Substitutions in a nanobody designed against a Halobacteriales DUF7344 protein

Target, a DUF7344 domain-containing protein from unclassified Halobacteriales: MVDSPGDSEPDEIANAVFRALSNTERRYVLYYLRARRAVDVDELATVVAGWLGARESDQGIVDPEDRKRVRIRLYHDHLPRLADEGFVRYDRERVEVELEPVPETLDTVLDLSLQHERDATVGYDPGPNAGR

Starting nanobody, numbered sequentially along its chain: EVQLQASGGGLVQAGGSLRLSCAASRSIDIFIDQGWYRQAPGKQRELVASINLFGTITYPDSVKGRFAISRDNAENTVYLQMNSLKPEDTAVYYCNTYLPPRGEFWGQGTQVTVSS

The predicted pose of the binder on its target:
Amino acid sequence: MVDSPGDSEPDEIANAVFRALSNTERRYVLYYLRARRAVDVDELATVVAGWLGARESDQGIVDPEDRKRVRIRLYHDHLPRLADEGFVRYDRERVEVELEPVPETLDTVLDLSLQHERDATVGYDPGPNAGR
Amino acid sequence: EVQLQASGGGLVQAGGSLRLSCAASRSIDIFIDQGWYRQAPGKQRELVASINLFGTITYPDSVKGRFAISRDNAENTVYLQMNSLKPEDTAVYYCNTYLPPRGEFWGQGTQVTVSS
């Protein structure tokens, strides 16, 4: 081993950050957790489904079935994956999730990613149906 | 759909203060960006203050130190406190919010006029 394990390897940190952020729902999870630090999973599912719903529904109301599907993906995919990377602590008994102390790299990328959500998604919105 | 109601504008003498309010039709704690913009006749609309989901606040140099943005989540309202007003602050002020992935929403304007 050439280097001390005292510092995290830059490639390992970058890869973990990109894995976490490669999915829209995981980005939304991390945004909300950074703002709130710790939430129950039902609240998290409601927020994520609400943000996703602007894509799918002209009404803008969170469909209970959409929230349920998001909750399932949080339980079985996103939260375990984020926990495996060390970014969240997921308490299955209390049904709560908390943001762990994260690398400065993740904090910086989250700041940039949040700014880009407005730019990227505004340019995508299919304007033909906006006034309906 | 998010509806925003801007209010609090009016006529004030230079050096005075006003507080603008932007009431939202739904909870504001989920908006990833909220802000105030202004537009004077013949000019481009410009940012005056913004606050994002993480609580990061941005002001342009022209108002820094004189204006303050704040939120009241219980009242679903964003405020702009404007102090030490100058005639060049005269404009129509608009509040704006963004809810991903597509939800950019604007309030109606409120006129602020600062007399010499």
């Amino acid at each position: 081993m050439v280097d001390s394990p005292g510092d995290s390897e830059p490639d390992e940190i970058a890869n973990a950050v990109f894995r976490a952020l490669s999915n829209t729902e995981r980005r939304y999870v991390l945004y909300y957790l950074r703002a709130r630090r710790a939430v129950d999973v039902d609240e998290l599912a409601t927020v994520v489904a609400g943000w996703l719903g602007a894509r799918e529904s002209d009404q803008g109301i969170v469909d209970p079935e959409d929230r349920k599907r998001v909750r399932i993906r949080l339980y079985h995919d996103h939260l375990p994956r984020l926990a495996d990377e060390g970014f969240v602590r997921y308490d299955r008994e209390r049904v709560e999730v908390e943001l762990e102390p994260v690398p400065e790299t993740l904090d910086t990328v989250l700041d940039l990613s949040l700014q880009h959500e407005r730019d990227a998604t505004v340019g995508y919105d299919p304007g033909p149906n906006a006034g309906r | 759909e998010v509806q925003l109601q801007a209010s609090g504008g009016g006529l004030v003498q230079a050096g005075g203060s006003l507080r603008l309010s932007c009431a939202a039709s739904r909870s504001i704690d989920i908006f990833i960006d909220q802000g105030w913009y202004r537009q004077a006749p013949g000019k481009q609309r410009e940012l005056v203050a913004s606050i994002n989901l993480f609580g990061t606040i941005t002001y342009p140099d022209s108002v820094k130190g004189r204006f303050a943005i704040s939120r009241d989540n219980a009242e679903n309202t964003v405020y702009l406190q404007m102090n030490s007003l100058k005639p060049e602050d005269t404009a129509v002020y608009y509040c704006n919010t963004y809810l991903p992935p597509r939800g950019e929403f604007w309030g109606q304007g409120t006129q602020v006029t600062v007399s010499s």

All structures and outcomes described here came from computational prediction, and no affinity was measured.

In step 1, D29F in CDR1 and N52I in CDR2 ranked far worse than the starting nanobody, which remained the template. Binder D29 had grazed target Y32 and R36, and N52 had rested on target L114. The variant could not be placed reliably, leaving the cause unclear.

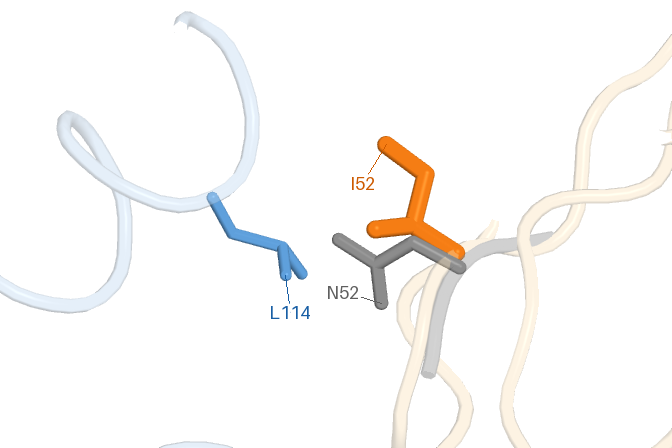
N52I beside target L114, with the old side chain gray, the new one orange and the target blue. Each close-up shows one of several predicted models, with close polar atoms joined by dashes; the text goes by what most predictions agree on, which may be fewer bonds.

Step 2 paired L53Q and F54L in CDR2, and the predicted effect was strongly negative. L53 had nestled against target Y31, A35, W51 and L114, and F54 against target Y31, R34, L110 and L114. No dependable binding mode emerged, perhaps because a polar amide and a smaller hydrophobe covered this largely nonpolar helical surface poorly.

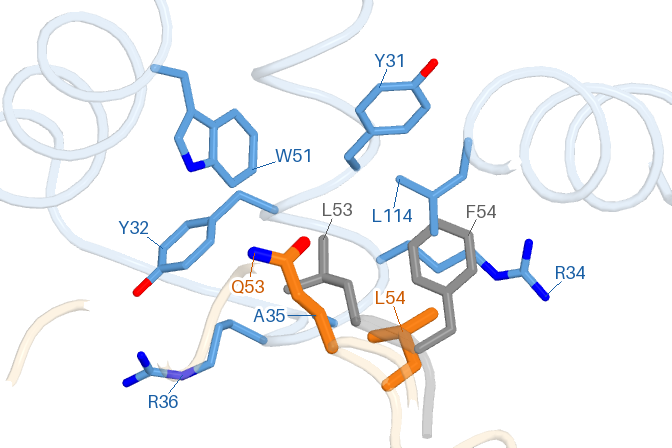
L53Q and F54L with target Y31, R34, A35, W51 and L114.

Step 3, I32R in CDR1 with N52S, was predicted to be severely damaging. Both original residues had contacted target L114, and I32 also met target W51. The variant's placement was uncertain, but arginine plausibly suited these hydrophobic neighbors badly.

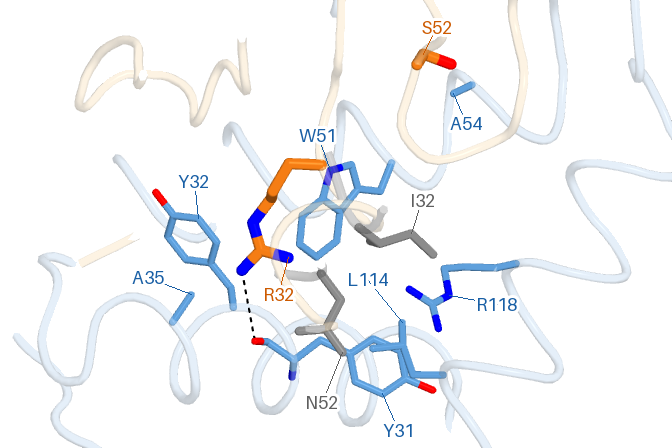
I32R and N52S near target W51, L114 and R118.

With L53S alone, step 4 was predicted to bind far more weakly, and no convincing complex formed. Small, polar serine presumably could not fill the space that leucine had occupied among target Y31, A35, W51 and L114.

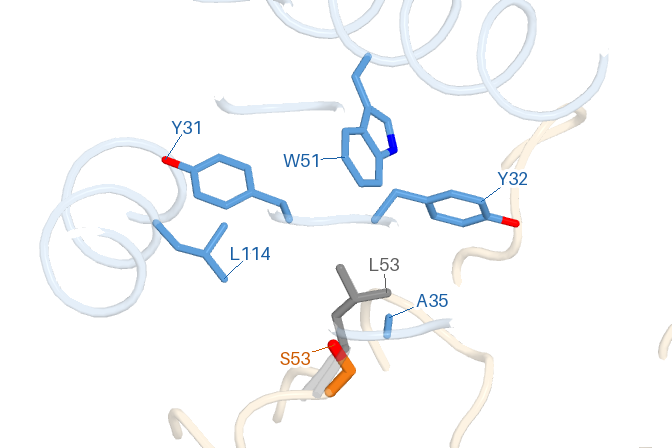
L53S among target Y31, A35, W51 and L114.

Step 5 combined F54S with Y98F in CDR3 and ranked far worse. Y98 had lain against target E117 and R118, hydrogen-bonding to the E117 backbone. The variant had no reliable placement, which could reflect loss of the ring at binder position 54, the hydroxyl at 98, or both.

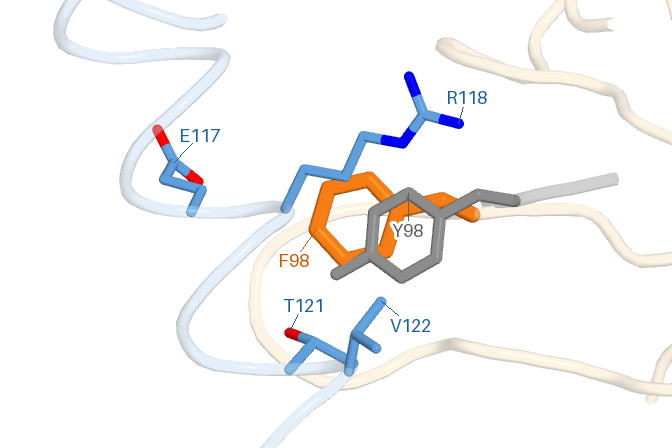
Y98F with target E117, R118, T121 and V122.

For D29N and F54D in step 6, the predicted effect was strongly negative, and the binding geometry was unresolved. Since D29 had been peripheral, the likelier cause was a carboxylate replacing the ring that had covered target Y31, L110 and L114.

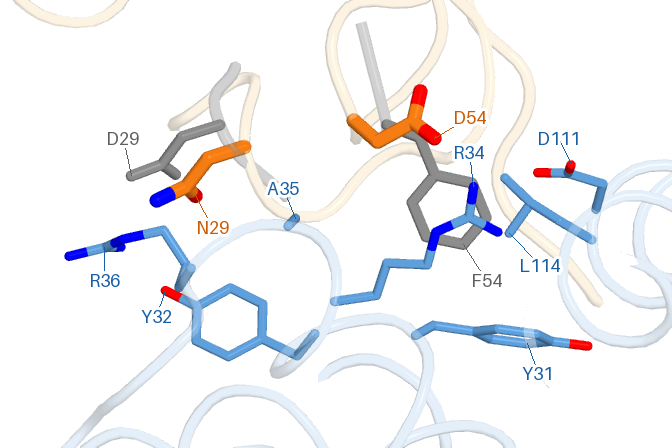
D29N and F54D near target Y31, R34, R36 and L114.

Step 7 introduced D29Q in CDR1 and E104Q in CDR3, which ranked far better and became the template. Q29 made fuller contact with target R36, while position 104 exchanged a salt bridge to target R118 for contact with target D125. Binder D33 gained packing against R118 and binder P101 against target G53, although binder N96 lost its hydrogen bond to R118. Neutral amides may have sat more comfortably near this generally acidic target, but neither substitution was tested alone.

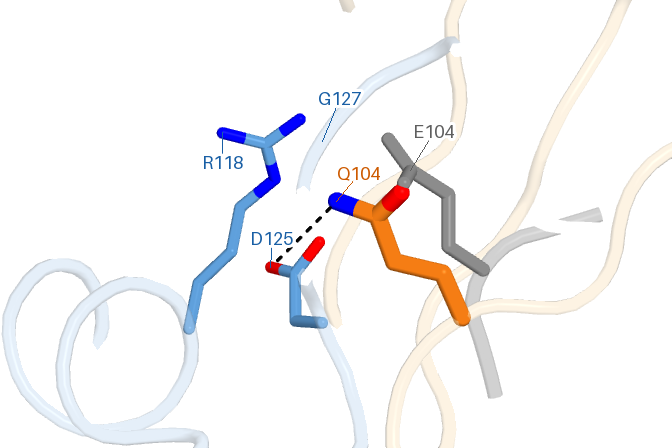
E104Q with target R118, D125 and G127.

In step 8, F54I with G103L in CDR3 was predicted to be highly damaging. G103 had made no persistent target contact, and the variant could not be positioned with confidence. Isoleucine may have replaced the flat F54 ring poorly, or leucine may have restricted a loop that relied on glycine's flexibility.

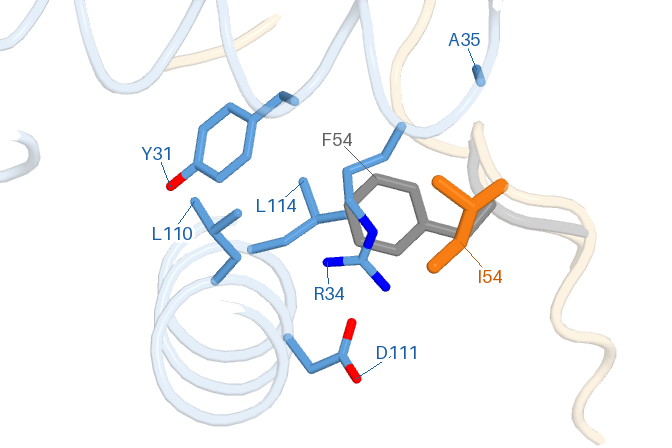
F54I beside target Y31, R34, L110 and L114.

Step 9, P101E in CDR3, was predicted to be advantageous and was carried forward. Proline had touched target L52 and G53, whereas glutamate kept only L52, and neighboring binder P100 gained contact with target Y28. No new salt bridge appeared, so the benefit may have come from freeing the backbone of the proline ring.

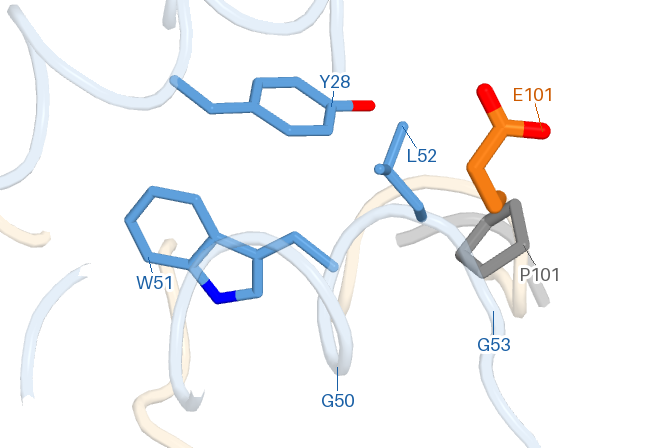
P101E near target Y28, W51, L52 and G53.

The F54Q and Y98A variant of step 10 ranked far worse. The nanobody shifted, with Q54 meeting target A35 in place of the ring's former partners. Y98 had spanned target E117, R118 and T121, hydrogen-bonding to the E117 backbone and to T121, whereas A98 only brushed R118. A new salt bridge from binder E101 to target R27 apparently could not offset the loss of both rings.

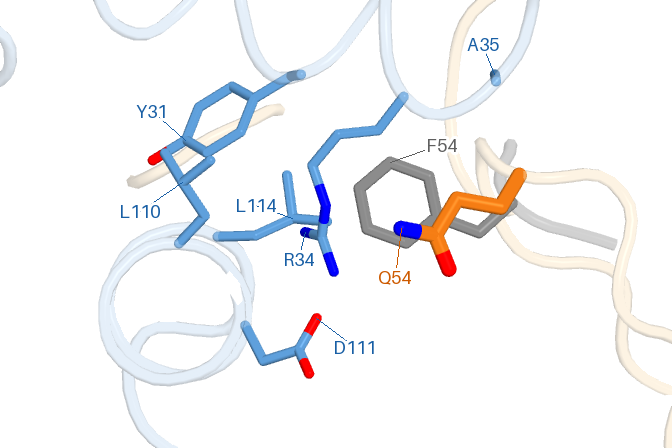
F54Q with target Y31, A35, L110 and L114.

Step 11 joined I28F in CDR1 to F54D, with a large negative predicted effect. Binder position 28 stayed marginal, skimming target G50 and V62 instead of G60. In the displaced complex, D54 lay against target A35 and binder L53 traded target Y31 for Y32, again suggesting that the F54 ring had helped anchor CDR2.

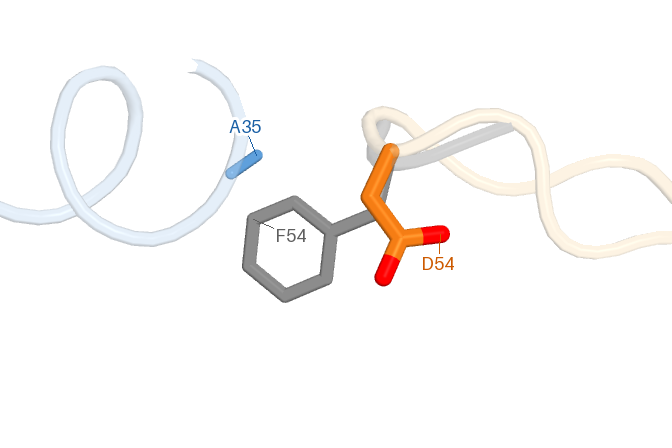
F54D beside target A35.

L53F and F54L, in step 12, gave a design predicted to bind much more weakly. No trustworthy complex was obtained, although the substitutions merely swapped adjacent hydrophobic residues. The surface around target Y31 therefore seemed to select for shape as well as hydrophobicity.

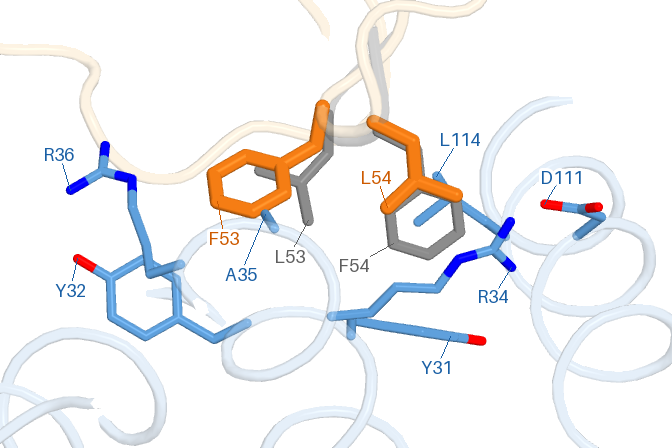
L53F and F54L near target Y31, R34, A35 and L114.

Step 13 placed N96W and P100F in CDR3, and the variant ranked better, becoming the template. N96 had scarcely reached target R118, whereas W96 leaned on target V122. F100 kept proline's contacts with target Y28 and W51 and added Y31 and E117. Binder E101 gained a backbone-to-backbone hydrogen bond with W51, while binder Y98 lost its hold on E117. The larger rings probably buried more surface, though their separate contributions were unknown.

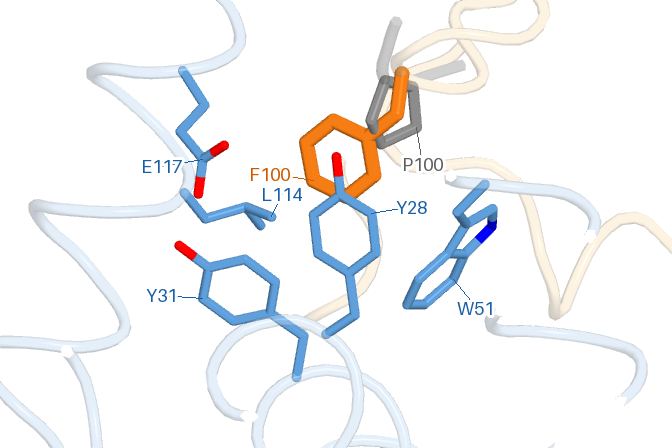
P100F among target Y28, Y31, W51 and E117.

In step 14, L53Q with F54Y was predicted to be severely damaging, and the model gave no settled orientation. L53 had contacted target Y31, A35 and W51, and F54 had now reached target D111 as well. Tyrosine preserved the ring, so polarity at binder position 53 was the likelier cause, although the added hydroxyl could not be excluded.

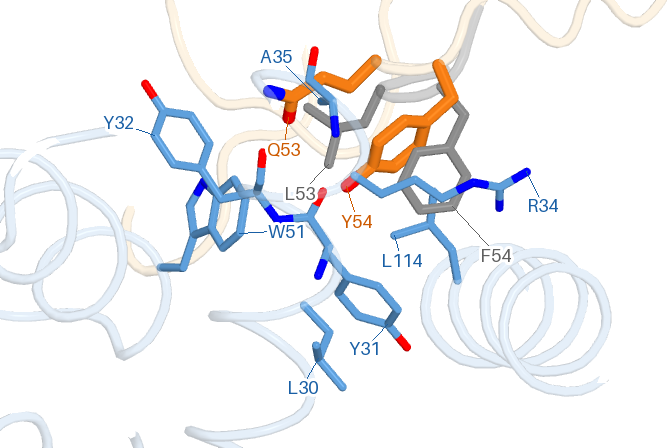
L53Q and F54Y with target Y31, A35, W51 and L114.

Step 15, R26L in CDR1 with R102H in CDR3, ranked worse. Both arginines had formed salt bridges with target E56. L26 made no lasting contact, while H102 hydrogen-bonded to the backbone of target G50 and touched G53, apparently an inadequate replacement for the charge pairing.

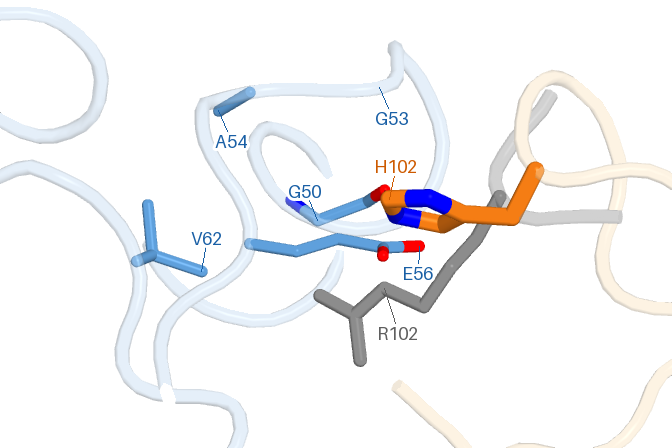
R102H near target G50, G53 and E56.

The predicted effect of I32L in step 16 was negative. Leucine retained contact with target L114 but exchanged target W51 for R118. Binder L99 and E101 gained packing against W51, yet the branching of isoleucine seemed to fit this site better.

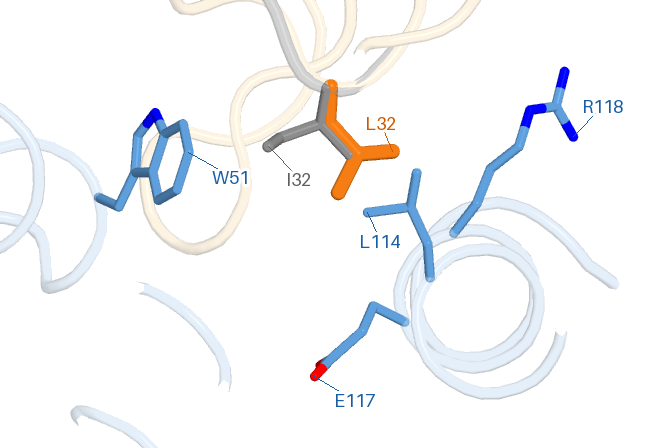
I32L with target W51, L114 and R118.

Step 17 combined I30Q in CDR1 with Y98H and was predicted to bind more weakly. Q30 preserved the contact with target V47 and the backbone hydrogen bond to target W51. H98 still touched target R118, T121 and V122 but hydrogen-bonded to the R118 backbone instead of T121, and binder W96 lost V122. These changes, or greater polarity beside V47, may have accounted for the decline.

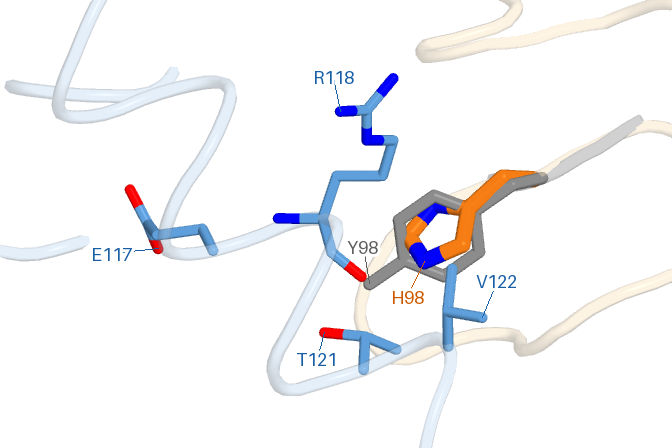
Y98H beside target R118, T121 and V122.

In step 18, N52R and the reversion E101P ranked far worse. N52 had rested on target L114, whereas R52 approached target R118, probably with electrostatic repulsion. Proline, which has no backbone NH, lost the hydrogen bond to target W51 and moved from target L52 to A54 and R55. The nanobody shifted, and binder R26 lost its salt bridge to target E56.

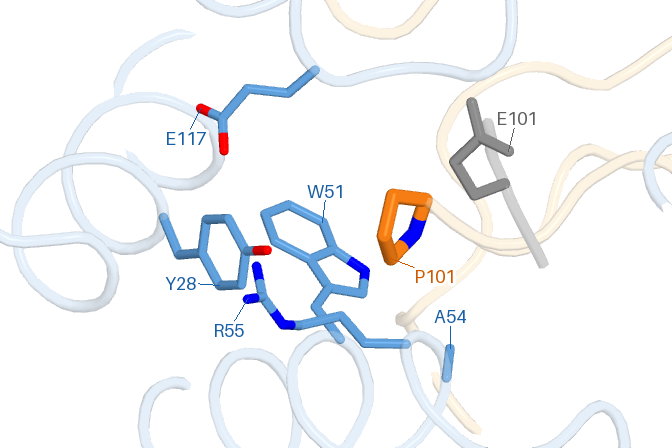
E101P near target W51, A54 and R55.

The best design was the template from step 13, which carried D29Q, N96W, P100F, P101E and E104Q. It ranked far better than the starting nanobody, and its interface was predicted with confidence.

Final nanobody: EVQLQASGGGLVQAGGSLRLSCAASRSIQIFIDQGWYRQAPGKQRELVASINLFGTITYPDSVKGRFAISRDNAENTVYLQMNSLKPEDTAVYYCWTYLFERGQFWGQGTQVTVSS

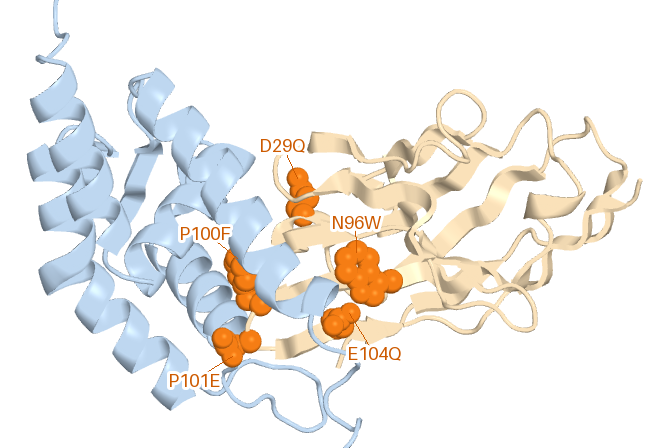
The final complex, with the target pale blue, the nanobody pale orange and the substituted side chains as orange spheres.

Overall, the predictions favored closely fitted hydrophobic side chains over target Y31, W51 and L114: isoleucine at binder position 32, leucine at 53 and phenylalanine at 54. Single substitutions supported I32 and L53, whereas F54 was changed only in pairs, all of which ranked far worse. In CDR3, the predictions favored W96 and F100 together, Y98 against target T121, and glutamate over proline at 101. Around this core they favored glutamines at binder positions 29 and 104 as a pair, and arginines at 26 and 102 facing target E56. Binder D33 kept its salt bridge to target R118 but was never varied. Changes to avoid, by these predictions, were polar residues at 53 or 54, swapping those two side chains, arginine at 32 or 52, and removing both partners of target E56.